The target was TsaE, a tRNA threonylcarbamoyladenosine biosynthesis protein from Alkalispirochaeta.

Target sequence: MIITLQGDLGAGKSVFARALGRALGVEEPMPSPTFSLVHEYQGRLPLLHIDLYRLSGEDEFDLLGLEEAMEGAATLVEWPERAPRLLEEAAVRVTITIASQAPHPHDQIRTITIE

Starting antibody Fv (chains H: and L:, each numbered sequentially; target residues carry no prefix): VH: EVKLVESGGGLVKPGGSLKLSCAASGFSFKYDSMSWVRQSPEKRLEWVAEVLPNGGIVYYPDTVTGRFTISRDNAKNILYLEMSSLRSEDTAMYYCTRWGKDEDSGTLFNYWGQGTLVTVSA VL: DILLTQSPASLSASVGETVTITCRASENIYSPLAWYQQKQGKSPQLLVYNEDDLAEGVPSRFSGSGSDTQFSLKINTLQPEDFGTYYCQHFSISTSTFGGGTKLEIK

A model of the two together, with the target as the first chain:
Amino acid sequence: MIITLQGDLGAGKSVFARALGRALGVEEPMPSPTFSLVHEYQGRLPLLHIDLYRLSGEDEFDLLGLEEAMEGAATLVEWPERAPRLLEEAAVRVTITIASQAPHPHDQIRTITIE
Amino acid sequence: EVKLVESGGGLVKPGGSLKLSCAASGFSFKYDSMSWVRQSPEKRLEWVAEVLPNGGIVYYPDTVTGRFTISRDNAKNILYLEMSSLRSEDTAMYYCTRWGKDEDSGTLFNYWGQGTLVTVSA
Amino acid sequence: DILLTQSPASLSASVGETVTITCRASENIYSPLAWYQQKQGKSPQLLVYNEDDLAEGVPSRFSGSGSDTQFSLKINTLQPEDFGTYYCQHFSISTSTFGGGTKLEIK
């Protein structure tokens, strides 16, 4: 199952990722995989946490060779825009935007769109 | 214990070639990206190569493109850097670096080896 | 490509002082920025990733902040072991870039 996660920097993508992991029983802190590209976890299902920010496009995603690992796992993909076919294949597409001009940053309202 | 050990440095004349190795131990090599970073005598750091987890994607800055080749042998846990057409400005300490997730704690880590010195001198 | 400009290039300070080192990007960056410490004769070591997350085992007197083009590393209450050289690094599409470094010396 592919879950895509879109949102600007600071929109709350990492908070969403940790919440998803905890719902699947992942106890680990789940740091962003932007530096390493792919992190594996074991919850109720295997979980792949992938960040495509550093890739130039779909051809590079295909070259990562993750297709077999993804078949048995929940797969959370940040920056799916780098591989648009993933957006078409996603079972769930999540978009997080900042929707308010609250005077304090921690009071900002996020809109989560799930498709 | 995670460990990265570079080797293969030495003194070489301009136009020469060297092949560096980085032996990795204490972790799975499969899903980590690996890089070479060099430090000049002036202590400036420059990223010079990266290879992504399966070895199919490699990146280089313009300063070394066409002269350096990074590769990885995941079965042996060895990262390589083949350098050719060496110039005096390639003189540096060459570090092997890795970003990854600790499988036990789940925390992010970044490891550097101790480096191997390359001196390019007439 | 993106250039990272660190300032100051060198800084003298006494134990117990608080210092701030900056890293400025030539354009807005929406990707991770990391900070490293390098002690004399050693390889660099990660201090901060994702702008403000401390690496494992790094003392809480270190903190990172910033966004867009301006990033800072703050060291509260300098200790003798904090003297050395500090570098920032940014990762982008198919590339990464280091700042030029900041030497932190004992006064």
């Amino acid at each position: 199952m592919i879950i895509t996660l879109q949102g600007d920097l600071g929109a709350g993508k990492s908070v969403f990722a940790r919440a998803l992991g905890r719902a699947l029983g992942v106890e680990e802190p789940m740091p962003s995989p932007t530096f390493s590209l792919v992190h594996e976890y074991q919850g109720r299902l295997p979980l792949l946490h992938i960040d495509l920010y550093r890739l130039s496009g779909e051809d590079e995603f295909d070259l990562l060779g993750l297709e077999e690992a993804m078949e048995g796992a929940a797969t959370l993909v940040e920056w799916p825009e780098r591989a648009p076919r993933l957006l078409e294949e996603a079972a769930v597409r999540v978009t997080i935007t900042i929707a308010s001009q609250a005077p304090h940053p921690h009071d900002q309202i996020r809109t989560i769109t799930i498709e | 214990e995670v460990k990265l050990v570079e080797s293969g440095g030495g003194l070489v004349k301009p136009g020469g070639s060297l092949k560096l190795s980085c032996a990795a131990s204490g972790f799975s090599f499969k899903y980590d990206s690996m890089s070479w970073v060099r430090q000049s005598p002036e202590k400036r750091l420059e990223w010079v190569a990266e290879v992504l987890p399966n070895g199919g994607i490699v990146y280089y800055p313009d300063t070394v493109t066409g002269r350096f080749t990074i590769s990885r042998d995941n079965a042996k846990n060895i990262l390589y850097l083949e350098m050719s057409s060496l110039r005096s400005e390639d003189t540096a300490m060459y570090y092997c670096t890795r970003w990854g997730k600790d499988e036990d704690s789940g925390t992010l880590f970044n490891y550097w080896g101790q480096g191997t010195l390359v001196t390019v001198s007439a | 490509d993106i250039l990272l400009t660190q300032s100051p290039a060198s800084l003298s300070a006494s134990v117990g002082e608080t210092v701030t080192i900056t890293c400025r990007a030539s354009e807005n960056i929406y990707s991770p920025l990391a900070w490293y410490q390098q002690k004399q004769g050693k390889s660099p070591q990660l201090l901060v990733y994702n702008e403000d997350d401390l690496a494992e085992g790094v003392p809480s007197r270190f903190s990172g902040s910033g966004s867009d083009t301006q990033f800072s590393l703050k060291i509260n209450t300098l200790q003798p072991e904090d003297f050395g050289t500090y570098y920032c690094q940014h990762f982008s599409i198919s590339t990464s870039t280091f700042g030029g470094g900041t030497k932190l010396e004992i006064k």

Every structure and effect below was computed, and none was confirmed by experiment.

Trial 1 made H:K101R/L:P32L, and the predicted interface was about equal to that of the template, the best design so far. In CDR-H3, arginine reproduced lysine's salt bridge to E28, packing on H39 and Y41, and hydrogen bond to the E40 backbone. The CDR-L1 leucine added Y53 to proline's contacts with T34 and F35, but L:S31 lost Y53 and L:S94 lost its backbone hydrogen bond to R54. Neither substitution was kept.

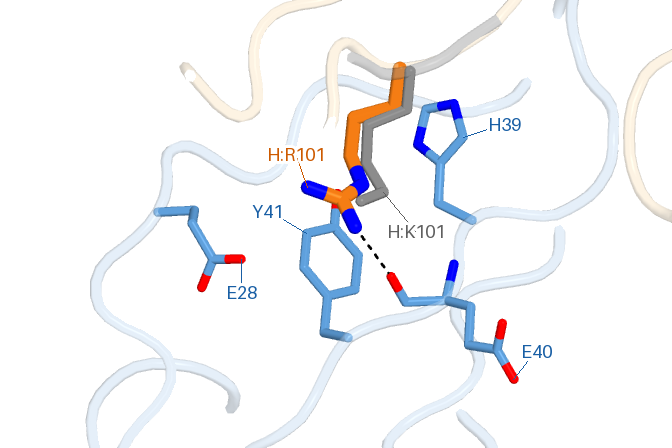
H:K101R beside E28, H39, E40 and Y41, with the old side chain gray, the new one orange and target residues blue. Dashes in these pictures mark polar contacts in a single prediction; only those that persist from model to model count as bonds in the text.

In trial 2, H:W99F/H:K101A made predicted recognition deteriorate sharply, leaving no reliable pose. H:W99 had rested on F35 and S36. Shrinking that ring while removing the reach and charge of H:K101 probably undermined CDR-H3, though the two effects could not be separated.

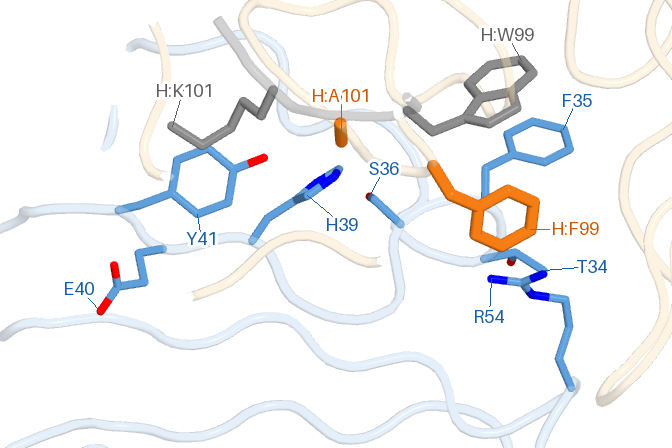
H:W99F/H:K101A laid onto the template's pose, near F35, S36, H39, E40 and Y41.

Trial 3, H:G106L, seemed to hurt modelled binding severely, and the complex could not be placed with confidence. This CDR-H3 glycine had only grazed E28, P29, M30 and P31. Leucine may have lacked room there, or the loop may have needed glycine's backbone freedom.

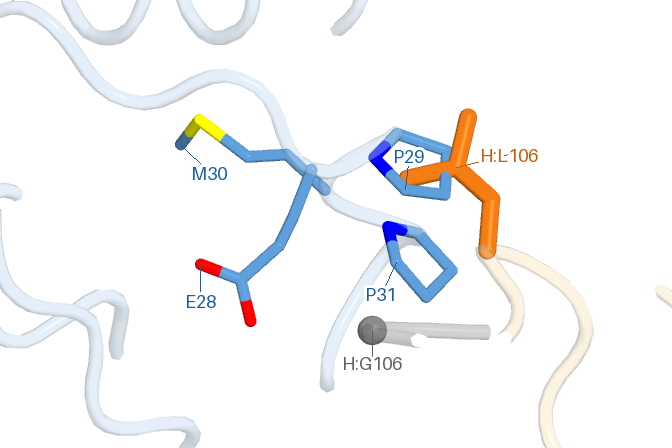
H:G106L laid onto the template's pose, beside E28, P29, M30 and P31.

With H:L52M in trial 4, the predicted association seemed to hold. The CDR-H2 methionine retained L37 but lost L64, and the L:S94 bond to R54 disappeared. A more flexible hydrophobic residue appeared tolerable but offered no gain, so leucine stayed.

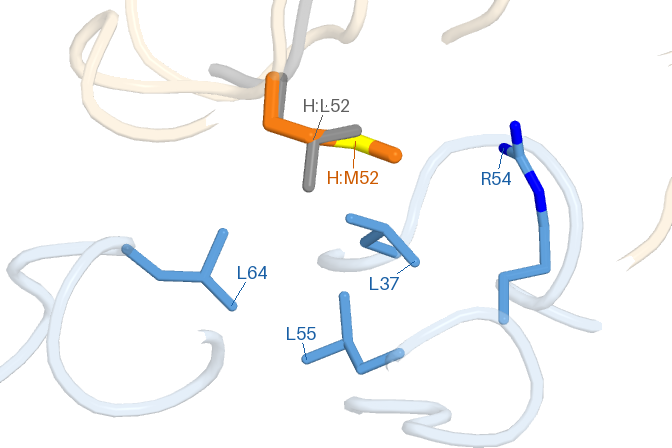
H:L52M with L37, R54, L55 and L64.

Trial 5 swapped in L:S31N/L:I93G and gave a weaker predicted binder. Glycine removed the CDR-L3 side chain that had packed on S56 and R82, while asparagine gave up Y53 and merely brushed L9 and T34. The L:S94 bond and the H:Y31 contact with V38 also went. Either substitution could have been responsible.

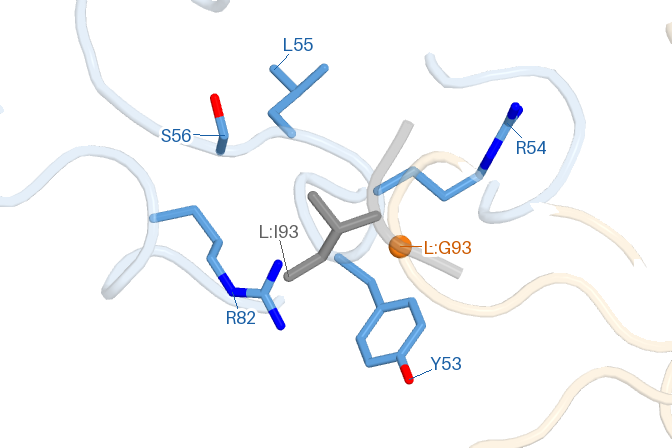
L:I93G with Y53, R54, L55, S56 and R82.

For H:Y59W/L:P32I in trial 6, the predicted interface was better than the template's. The CDR-H2 tryptophan preserved tyrosine's packing and hydrogen bond with E60, and its broader ring also reached R54 and L55. Isoleucine added Y53 to T34 and F35. Nearby, L:Y30 gained Y53 and W79, and L:S31 moved from Y53 to L9. Wider packing plausibly helped, though neither substitution was tested alone. Both entered the template.

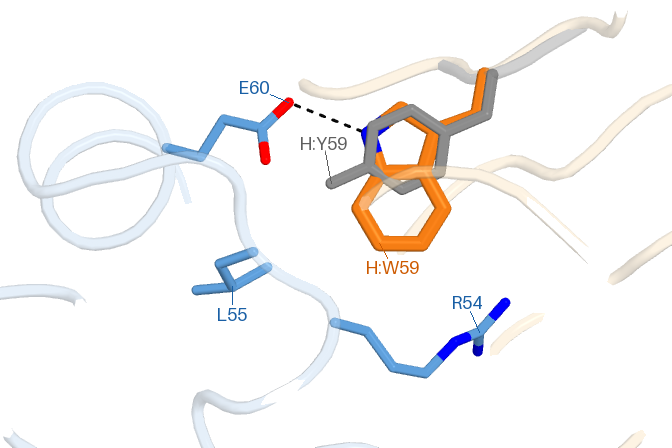
H:Y59W with R54, L55 and E60.

When trial 7 made L:I32V/L:L33Y, predicted recognition improved. The smaller valine held T34 and Y53 but released F35, and tyrosine, like the leucine before it, scarcely met F35. Meanwhile L:N50 came to pack on F35 and L:F91 gained a backbone hydrogen bond to Y53, suggesting that the benefit lay in how neighbouring loops settled. The pair was carried forward.

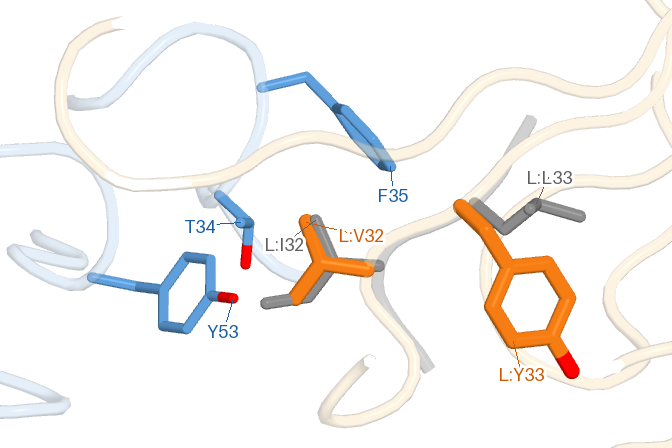
L:I32V/L:L33Y with T34, F35 and Y53.

Trial 8, L:Y30K/L:S31N, seemed to hurt modelled binding and changed the pose. The ring that had lain against Y53 and W79 became a lysine that only skimmed S56, and asparagine found no stable partner. Lost aromatic packing was a plausible cause, but L:S31N had also been present in the weaker variant of trial 5. Both were dropped.

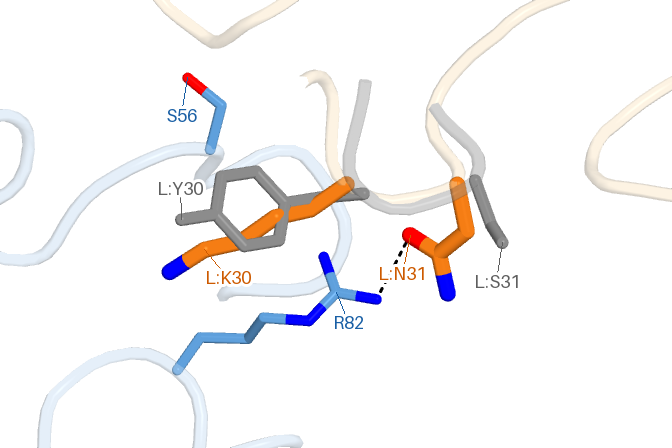
L:Y30K/L:S31N near S56 and R82, with the template laid onto the new pose.

With H:P53F in trial 9, the predicted association improved greatly. The CDR-H2 proline had hardly reached S36, whereas phenylalanine packed against V38 on a strand and the helical L64 and L66. The large nonpolar ring probably covered a hydrophobic patch that proline had left underused. This single substitution joined the template.

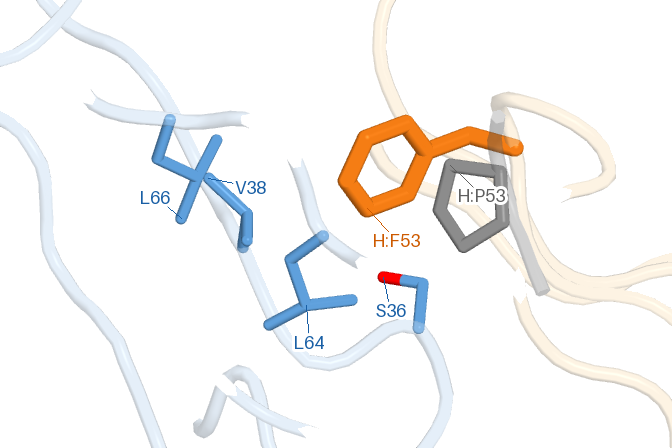
H:P53F with S36, V38, L64 and L66.

Trial 10 swapped in H:G56D/L:Y30F, and the variant was predicted to bind much like the template. Aspartate in CDR-H2 stayed at the fringe of L63, as glycine had. Phenylalanine maintained the packing on Y53 and W79, suggesting that the tyrosine hydroxyl was dispensable. Neither was adopted.

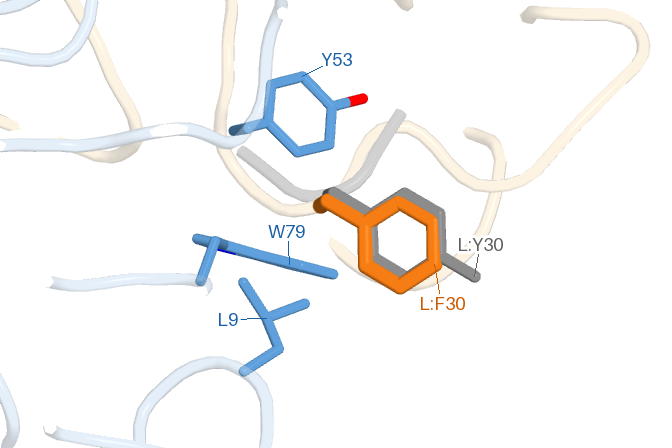
L:Y30F with L9, Y53 and W79.

For H:D32E/H:T107N in trial 11, the predicted interface was roughly level with the template's, which was retained. Old and new residues alike made only glancing contact, H:32 in CDR-H1 with S36 and H:107 in CDR-H3 with P29 and P31. These polar exchanges apparently had little to gain or lose.

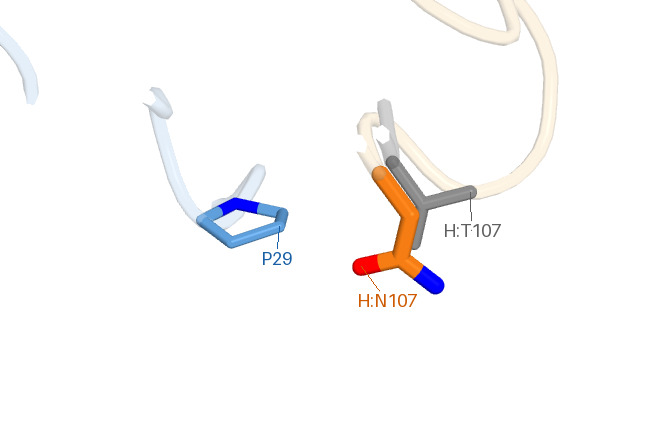
H:T107N beside P29.

When trial 12 made L:N50V, predicted recognition continued essentially unaltered. The CDR-L2 valine packed on F35 as asparagine had, so that contact did not seem to need a polar group. L:E51 gained L9 without evident benefit, and asparagine remained.

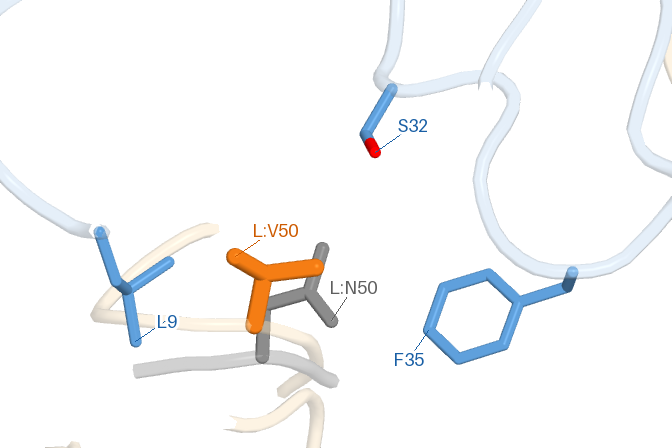
L:N50V with L9, S32 and F35.

Trial 13, L:N50I/L:T95D, seemed not to matter for modelled binding and was not kept. Isoleucine also met F35, while L:S31 lost L9. Aspartate in CDR-L3 remained as marginal to R54 as threonine had been, forming no salt bridge despite its opposite charge.

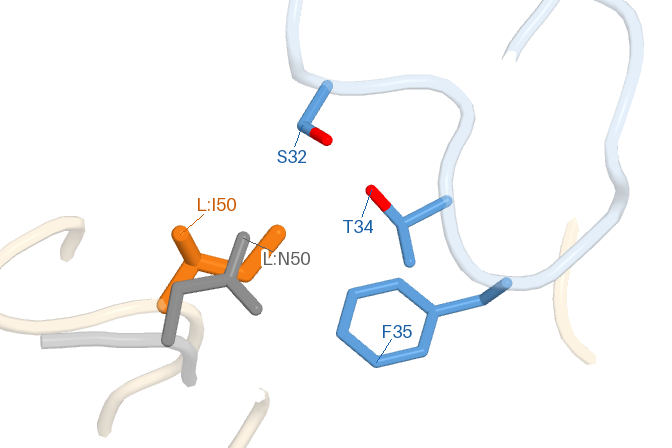
L:N50I with S32, T34 and F35.

With H:Y31F/H:D32H in trial 14, the predicted association deteriorated. H:Y31 had packed on V38, E40 and L66, but neither new residue held a steady contact. H:K30 lost its salt bridge to E40, H:S33 lost S36, and H:L52 shifted from L37 to L64. CDR-H1 seemed to have been displaced, whether by the missing hydroxyl, the histidine or both, and the pair was discarded.

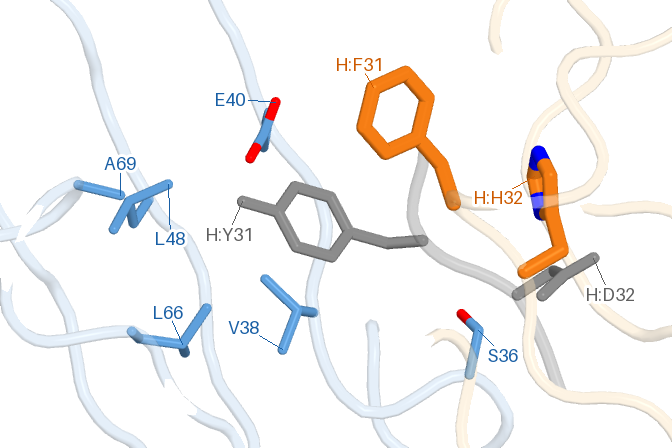
H:Y31F/H:D32H with S36, V38, E40, L48, L66 and A69.

Trial 15 swapped in H:D32S/H:W59D and gave a far weaker predicted binder with no dependable pose. Aspartate removed the ring that had spanned R54, L55 and E60, and would have set a negative charge near E60. That probably contributed, although H:D32S could also have disturbed CDR-H1.

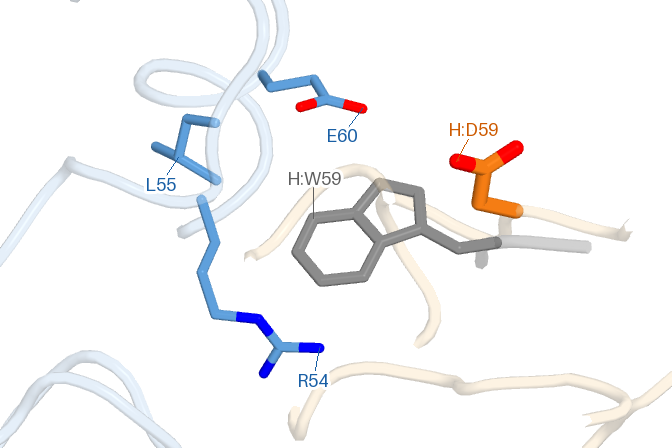
H:W59D laid onto the template's pose, near R54, L55 and E60.

The best design was the template from trial 9, carrying H:P53F/H:Y59W/L:P32V/L:L33Y. It was predicted to bind far better than the start, through a confidently modelled interface.

Final sequences: VH: EVKLVESGGGLVKPGGSLKLSCAASGFSFKYDSMSWVRQSPEKRLEWVAEVLFNGGIVWYPDTVTGRFTISRDNAKNILYLEMSSLRSEDTAMYYCTRWGKDEDSGTLFNYWGQGTLVTVSA VL: DILLTQSPASLSASVGETVTITCRASENIYSVYAWYQQKQGKSPQLLVYNEDDLAEGVPSRFSGSGSDTQFSLKINTLQPEDFGTYYCQHFSISTSTFGGGTKLEIK

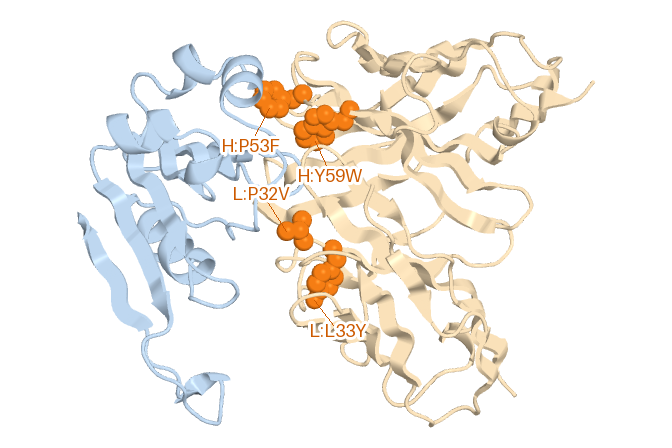
The final complex, with the target pale blue, the binder pale orange and side chains that differ from the start as orange spheres.

Overall, the predictions favored aromatic side chains at H:53 against V38, L64 and L66, at H:59 across R54, L55 and E60, and at L:30 against Y53 and W79. They favored surrounding F35 with H:W99, H:L108, L:Y49 and L:F91, and retaining H:Y31, L:I93 and the compact L:V32 paired with L:Y33. The favored design also matched charges, with H:K30 at E40, H:E50 at R54, and a long basic residue at H:101 for E28. Added hydrophobicity at L:50 brought no predicted gain.

The clearest thing to avoid was leucine in place of H:G106. The predictions also disfavored, though only within pairs, shrinking H:W99 and H:K101, putting a charge in place of the rings at H:59 or L:30, removing the L:I93 side chain, introducing L:S31N, and making H:Y31F/H:D32H.